Nanobody substitutions against a bacterial Imm33-like domain-containing protein

Let us begin with a phenylalanine on a loop of our target, a bacterial Imm33-like domain-containing protein. Both the framework and the second binding loop, CDR2, of our nanobody rest against this residue. All structures and binding changes here are computed predictions, not observations.

Here is the target: MNWNLQQQRQKAFCEAMSSEFYAVAPDQKVGISRNILEAALPIYGLRIAPEGDSNGWYIWAGRELSLFEDFFLPLHVKHLDDWSPDVVKFLALAPGWRFIKAGDYENVWFDENLLPPGNVADQA

And here is the starting binder: QLQLVESGGGLVQAGGSMRLSCAASGSISGVIMGWHRQAPGKQRELVAAIFGDYGNEDDSVKGRFTISRDNTKNTVYLQMNSLKVEDTAVYYCARTKNLLTYDYYWGQGTQVTVSS

Predicted complex (target, then binder):
Amino acid sequence: MNWNLQQQRQKAFCEAMSSEFYAVAPDQKVGISRNILEAALPIYGLRIAPEGDSNGWYIWAGRELSLFEDFFLPLHVKHLDDWSPDVVKFLALAPGWRFIKAGDYENVWFDENLLPPGNVADQA
Amino acid sequence: QLQLVESGGGLVQAGGSMRLSCAASGSISGVIMGWHRQAPGKQRELVAAIFGDYGNEDDSVKGRFTISRDNTKNTVYLQMNSLKVEDTAVYYCARTKNLLTYDYYWGQGTQVTVSS
């Protein structure tokens, strides 16, 4: 997959949503749940501020999210296309953005509760 | 760095209830928070965690313990019901750096003692 093409798509999506373009690199890590590989739906994602080895994205399938060990696995961005190609276009959305994706269904919104109070920079 | 101060611990009879509080020095909005406990001679273990609208409790306390938060007060709570002697431990509030490494910033801890 051509990463420059993916970045162009990500920039276009951020513009459409009025999000800052918050770039990711292919060697950065997201947290992703194993049940994505089992084709469970919907796929949920949210981005908080990057910290440590994480670029701030957590991506999972189904309504239930576990915060205990072994639920989220580290995955390099460059491999996300193999796990869930439909969500790659969302990756440059700024911290605070969330999505739900299930086939043709797509809902993408900003959630100020993912940020400290007073950090509402990317609202439309 | 967030400073975390736990309160609400003490002595309680088995079958009783107790609510722990963790006051943070700054905003906990967008922060992964948790309660851990350490019994004498045992390793510290995650009991409950909260992240945005998502709260989880360990299977061993599910149905008895509930984690919650109040972002306007920068405070995380652990409601503990139907307490058992085996729940006796020091309870620590923690901020989790991220869910990939599980590194923590810890509070000072609060003792919970459940008597039979």

Numbering is sequential along each chain, with no antibody scheme. Our phenylalanine is the target's F68. Nearby, CDR2 covers the target's L46, I48 and L67, while CDR1 meets the stretch from N113 to P117 and CDR3 reaches E51, Y58 and P74. Each design is made from the running best, initially this binder, and compared with it.

1. We change F to M at position 51 and N to R at position 98, and get a far poorer predicted binder. F51 lies against the target's L46, I48, Y58 and L67, and N98 hydrogen-bonds to the backbone of target E51. The variant has no reliable modelled placement, and we cannot tell which substitution is responsible.

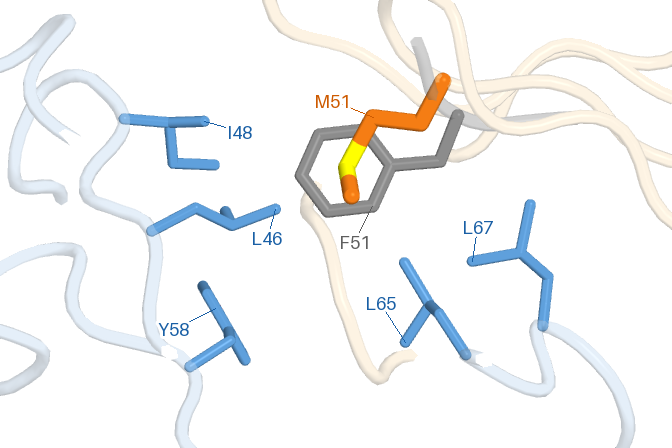
F to M at binder position 51, with the old side chain gray, the new one orange, and target L46, I48, Y58 and L67 blue. Each close-up shows one of several predicted models, with close polar atoms joined by dashes; some don't hold up in repeat predictions, and the text doesn't count them.

2. This design combines N to F at position 56, R to N at position 95 and L to H at position 100. Together they are expected to hurt badly. N56 bonds to the backbone of target L65 and L67, L100 rests on target G31 and P74, and R95 has no consistent partner. With no dependable structure afterwards, we have no new contacts to interpret.

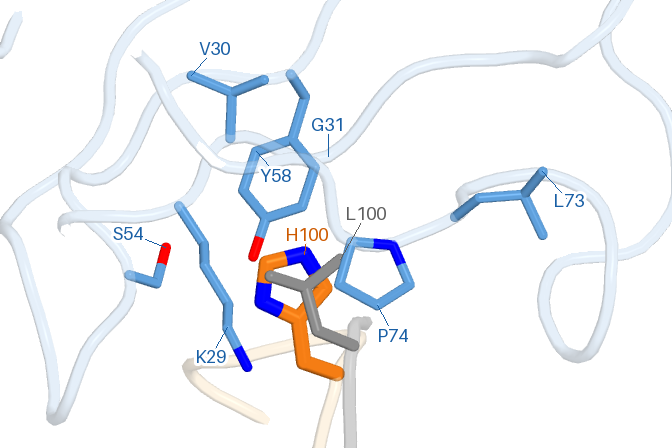
L to H at binder position 100, with target V30, G31, Y58 and P74.

3. Now take L to N at position 100 alone: a much poorer predicted binder. Again the complex cannot be modelled with confidence. Asparagine is close to leucine in size but polar, so the surface around target G31 and P74 probably prefers a nonpolar side chain.

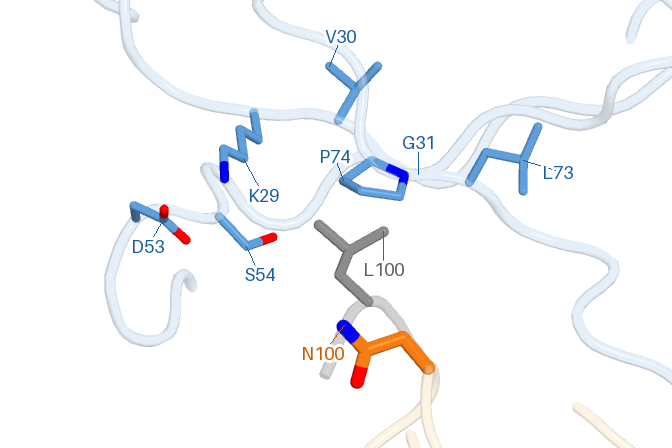
L to N at binder position 100, with target V30, G31, S54 and P74.

4. Changing S to Y at position 29 and E to R at position 57 is expected to hurt greatly. In CDR1, S29 hydrogen-bonds to the backbone of target N113 and L115, whereas tyrosine only grazes N113 and L114. Position 57 skims target F68 either way. The binder shifts, and although its I32 and Y102 gain contacts, its L99 loses a backbone bond to target Y58 and its packing against F72. The ring may be too bulky for serine's place, but this pair cannot establish that.

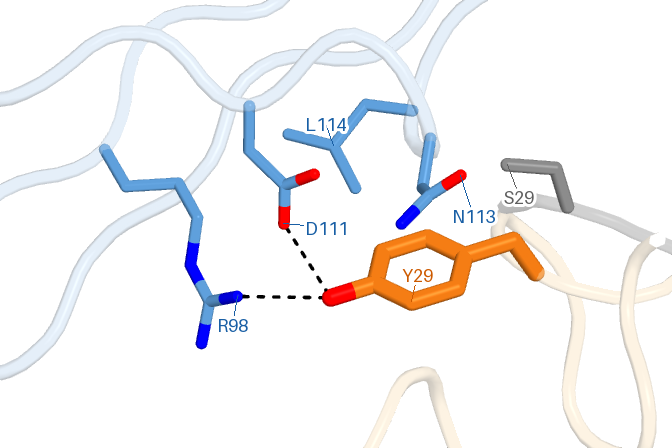
S to Y at binder position 29, near target N113 and L114, with the old binder laid onto the new pose.

5. With E to D at position 57, predicted binding is about unchanged. Both acids merely brush target F68, so the shorter side chain presumably has little to lose. The binder's N56 also stops leaning on target L67, at no evident cost. We keep the starting binder.

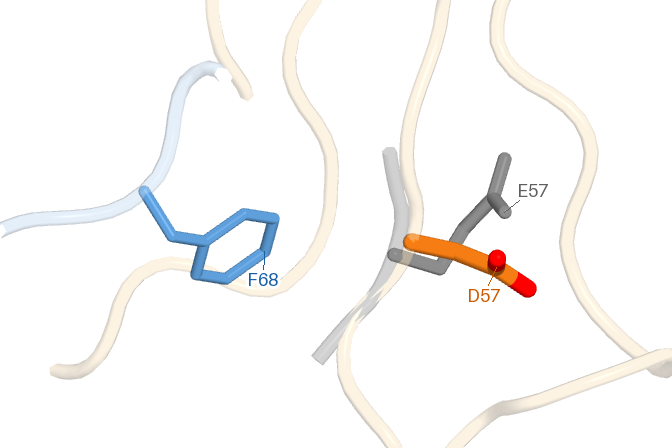
E to D at binder position 57, beside target F68.

6. Next come D to F at position 58 and N to A at position 98, which give a far poorer predicted binder. The new ring meets target F68, as the aspartate does, but alanine gives up the bond to the backbone of target E51. The binder moves, drawing its N56 away from target S66 and L67 and bringing its D53 near the like-charged target D111. Those changes may outweigh any benefit from pairing aromatic rings.

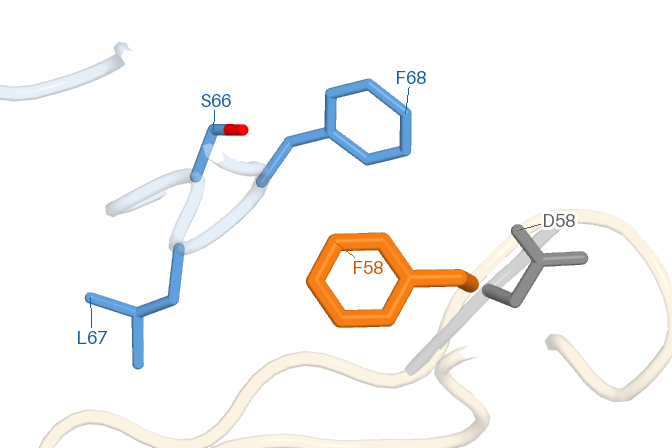
D to F at binder position 58, near target S66, L67 and F68, with the old binder laid onto the new pose.

7. What about E to G at position 57 with T to R at position 101? The pair is expected to hurt severely. Arginine forms a salt bridge with target D53 where threonine has no lasting contact, and position 57 still hardly reaches target F68. However, the binder's S29 loses its bond to target N113, and N56 its packing against target S66 and L67. Glycine may loosen CDR2, or arginine may fit awkwardly; either way, the salt bridge is not enough.

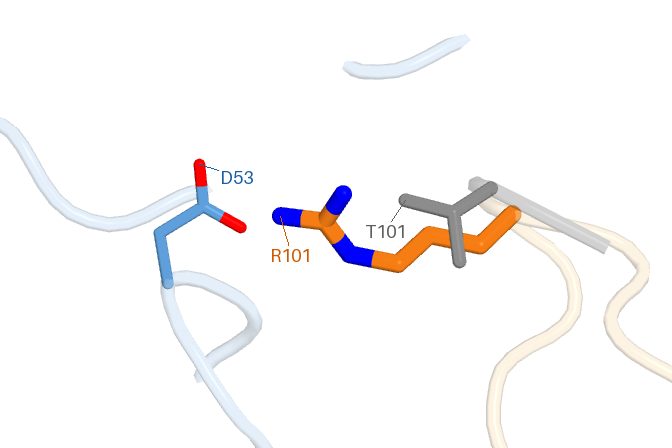
T to R at binder position 101, beside target D53.

8. A single substitution, T to S at position 101, is expected to help. Serine makes only glancing contact with target D53, but the binder's N98 gains a hydrogen bond to that residue, even as S29 loses its bonds to the target backbone. Perhaps removing threonine's methyl group lets CDR3 settle differently. This becomes the running best.

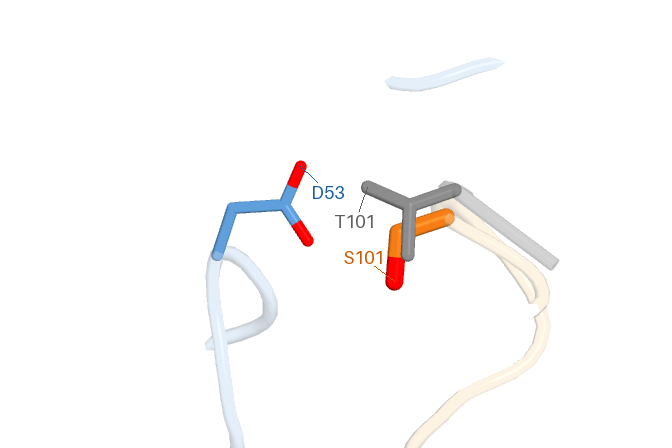
T to S at binder position 101, beside target D53.

9. Changing Y to L at position 54 makes a much poorer predicted binder. The CDR2 tyrosine lies against target W60 and L65 and hydrogen-bonds to target R98. Leucine touches W60 and R98, but misses L65 and has no hydroxyl to offer. In CDR3, the salt bridge from R95 to target E51 also goes. The site seems to favor tyrosine's broad ring and longer reach.

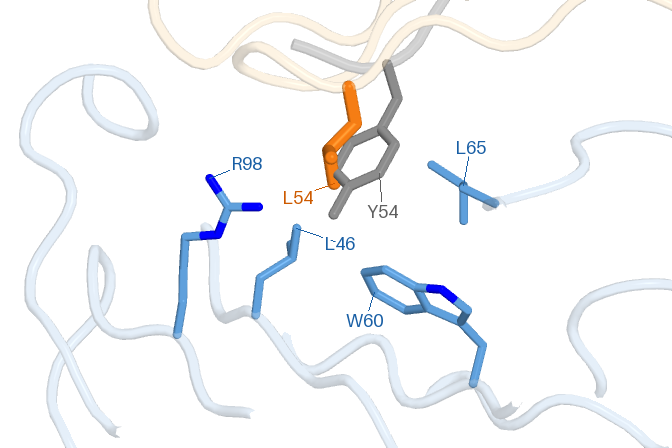
Y to L at binder position 54, among target L46, W60, L65 and R98.

10. Here we have N to S at position 56, K to S at position 97 and S to K at position 101, a combination expected to hurt greatly. S56 keeps asparagine's contacts, S97 trades packing against target E51 for a hydrogen bond, and K101 finds no stable partner. Meanwhile, target E51 loses its salt bridge to the binder's R95 and its backbone bond to N98. That points toward the CDR3 substitutions, without separating them.

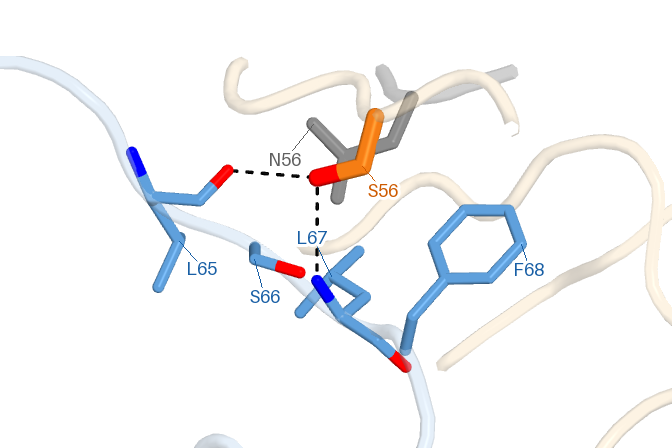
N to S at binder position 56, along target L65, S66, L67 and F68.

11. We pair A to H at position 49 with Y to G at position 105, and the result is a far poorer predicted binder. Histidine, like alanine, touches target L67, but the binder's N56 loses its hold on that residue and on S66. Glycine removes a faint contact with target E51. Crowding at L67 is plausible, as is a loss of support for CDR3.

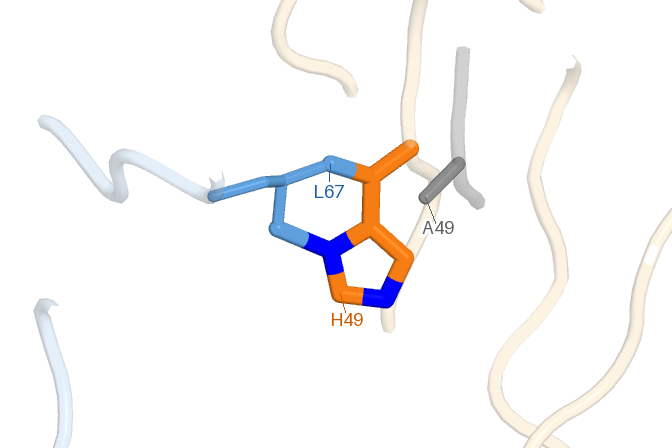
A to H at binder position 49, beside target L67.

12. Now F to L at position 51 comes with S to T at position 101, giving a better predicted binder. Leucine keeps phenylalanine's contacts with target L46, I48, L67 and L114, while T101 loses the light touch on target D53. The binder's I32 now meets target I48, and its S29 and D53 gain hydrogen bonds, though Y54 lets go of target W60 and R98. With threonine restored, only L51 distinguishes this design from the start, so leucine apparently fits this hydrophobic patch better. We carry it forward as the running best.

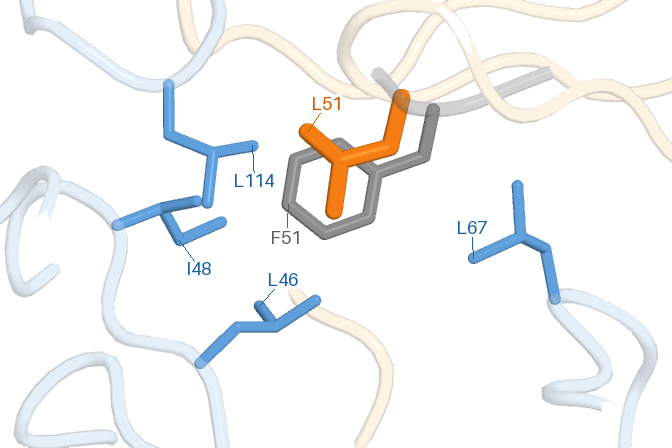
F to L at binder position 51, among target L46, I48, L67 and L114.

13. The substitution S to K at position 27 is expected to make little difference. Either CDR1 residue rests on target P117, and lysine gains no salt bridge, which may be why its charge adds nothing. Some CDR3 contacts rearrange, and the running best stays.

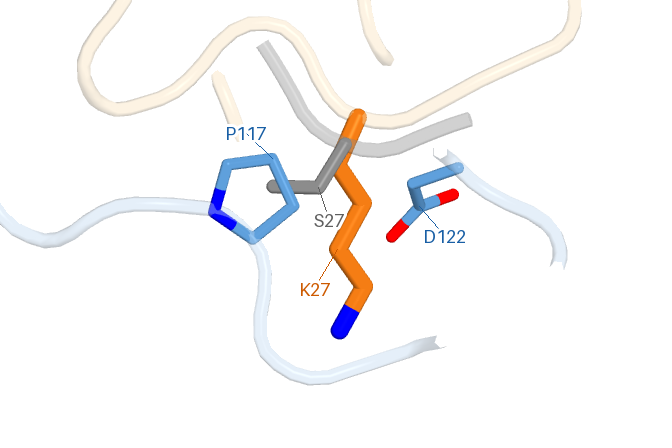
S to K at binder position 27, with target P117 and D122.

14. Combining L to I at position 51 with N to T at position 98 leaves a comparable predicted binder. Isoleucine holds target I48, L67 and L114 but misses L46. Threonine lies against target E51 without asparagine's bond to its backbone, suggesting that bond is dispensable here. Neither substitution is kept.

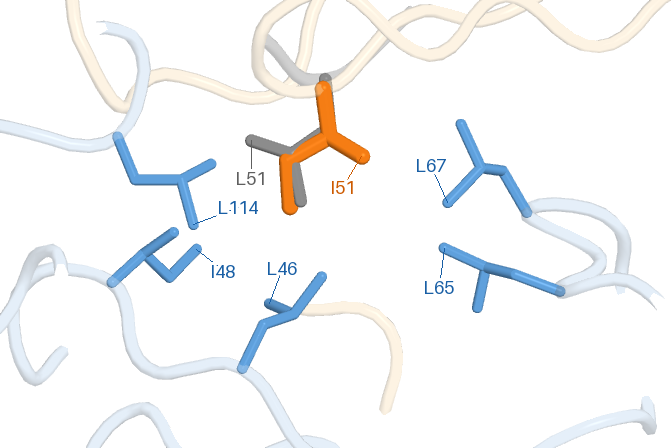
L to I at binder position 51, among target L46, I48, L67 and L114.

15. This design changes N to S at position 56 and N to S at position 98, and is expected neither to help nor to hurt appreciably. S56 preserves the bonds to the backbone of target L65 and L67, so a hydroxyl can apparently stand in for the amide. S98 touches target E51 without bonding. The binder's D53 leaves target N113 for a salt bridge with target R98, possibly offset by nearby target D111. The running best is unchanged.

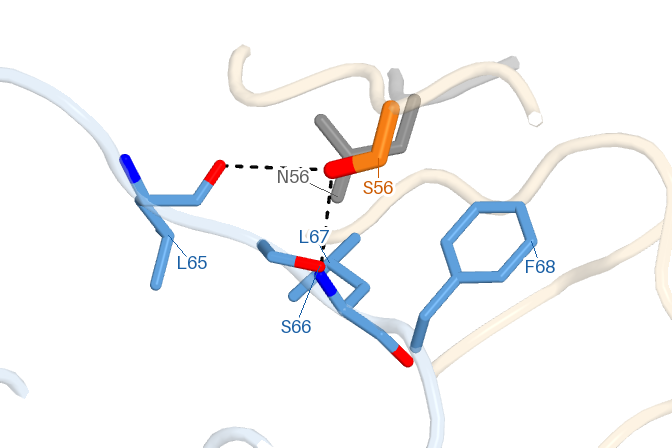
N to S at binder position 56, beside target L65, S66, L67 and F68.

16. Take G to S at position 52, D to E at position 53 and N to S at position 56. Together they are expected to help. Position 52 remains in only faint contact. E53 replaces a hydrogen bond to target N113 with a salt bridge to target R98, though it too lies near D111. S56 retains the bond to the backbone of target L67, but not L65. Glutamate's extra length may place the charge more comfortably, yet no single substitution can take the credit. All three are kept.

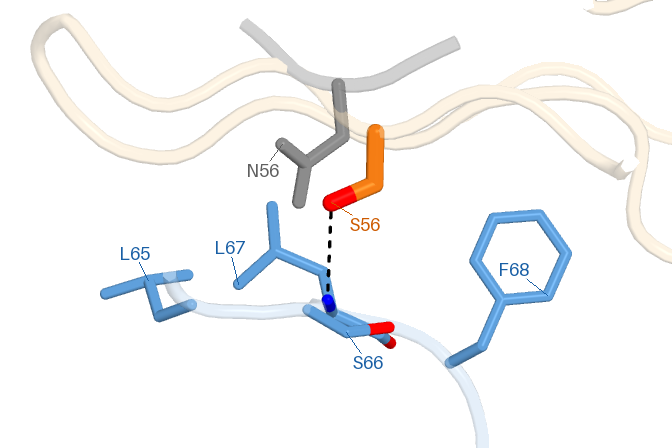
N to S at binder position 56, shown with target L65, S66, L67 and F68.

That makes design 16 the best overall, and a far better predicted binder than the start. It carries L51, S52, E53 and S56, all in CDR2, and its interface is modelled with confidence.

Its sequence is: QLQLVESGGGLVQAGGSMRLSCAASGSISGVIMGWHRQAPGKQRELVAAILSEYGSEDDSVKGRFTISRDNTKNTVYLQMNSLKVEDTAVYYCARTKNLLTYDYYWGQGTQVTVSS

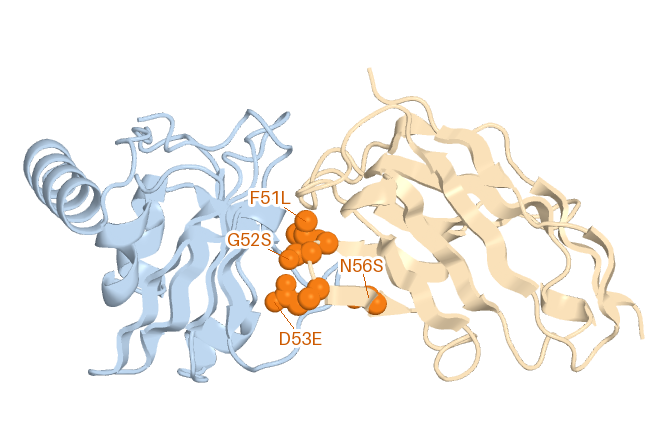
The whole final complex, with the target pale blue, the binder pale orange and the side chains that differ from the start as orange spheres.

So what does this target want? In CDR2, the predictions favor a branched hydrophobic residue such as leucine at position 51, against target I48 and L67, and tyrosine at 54, against target W60, L65 and R98. They favor a small polar residue at 56 to bond with the backbone beside our phenylalanine, F68, which also meets the binder's L46 and D58. Glutamate at 53, facing target R98, is favored in company with serines at 52 and 56.

In CDR3, the favored design keeps L99 on target Y58 and F72, a nonpolar L100 on target P74, and R95, K97 and N98 around target E51. Position 98 also appears to accept serine or threonine, and both suit 101.

The predictions argue most directly against leucine at binder position 54 and asparagine at 100. More tentatively, since these came in combinations, they discourage bulky residues at 29, 49 and 56, and long, positively charged ones at 101, even when a new salt bridge is on offer.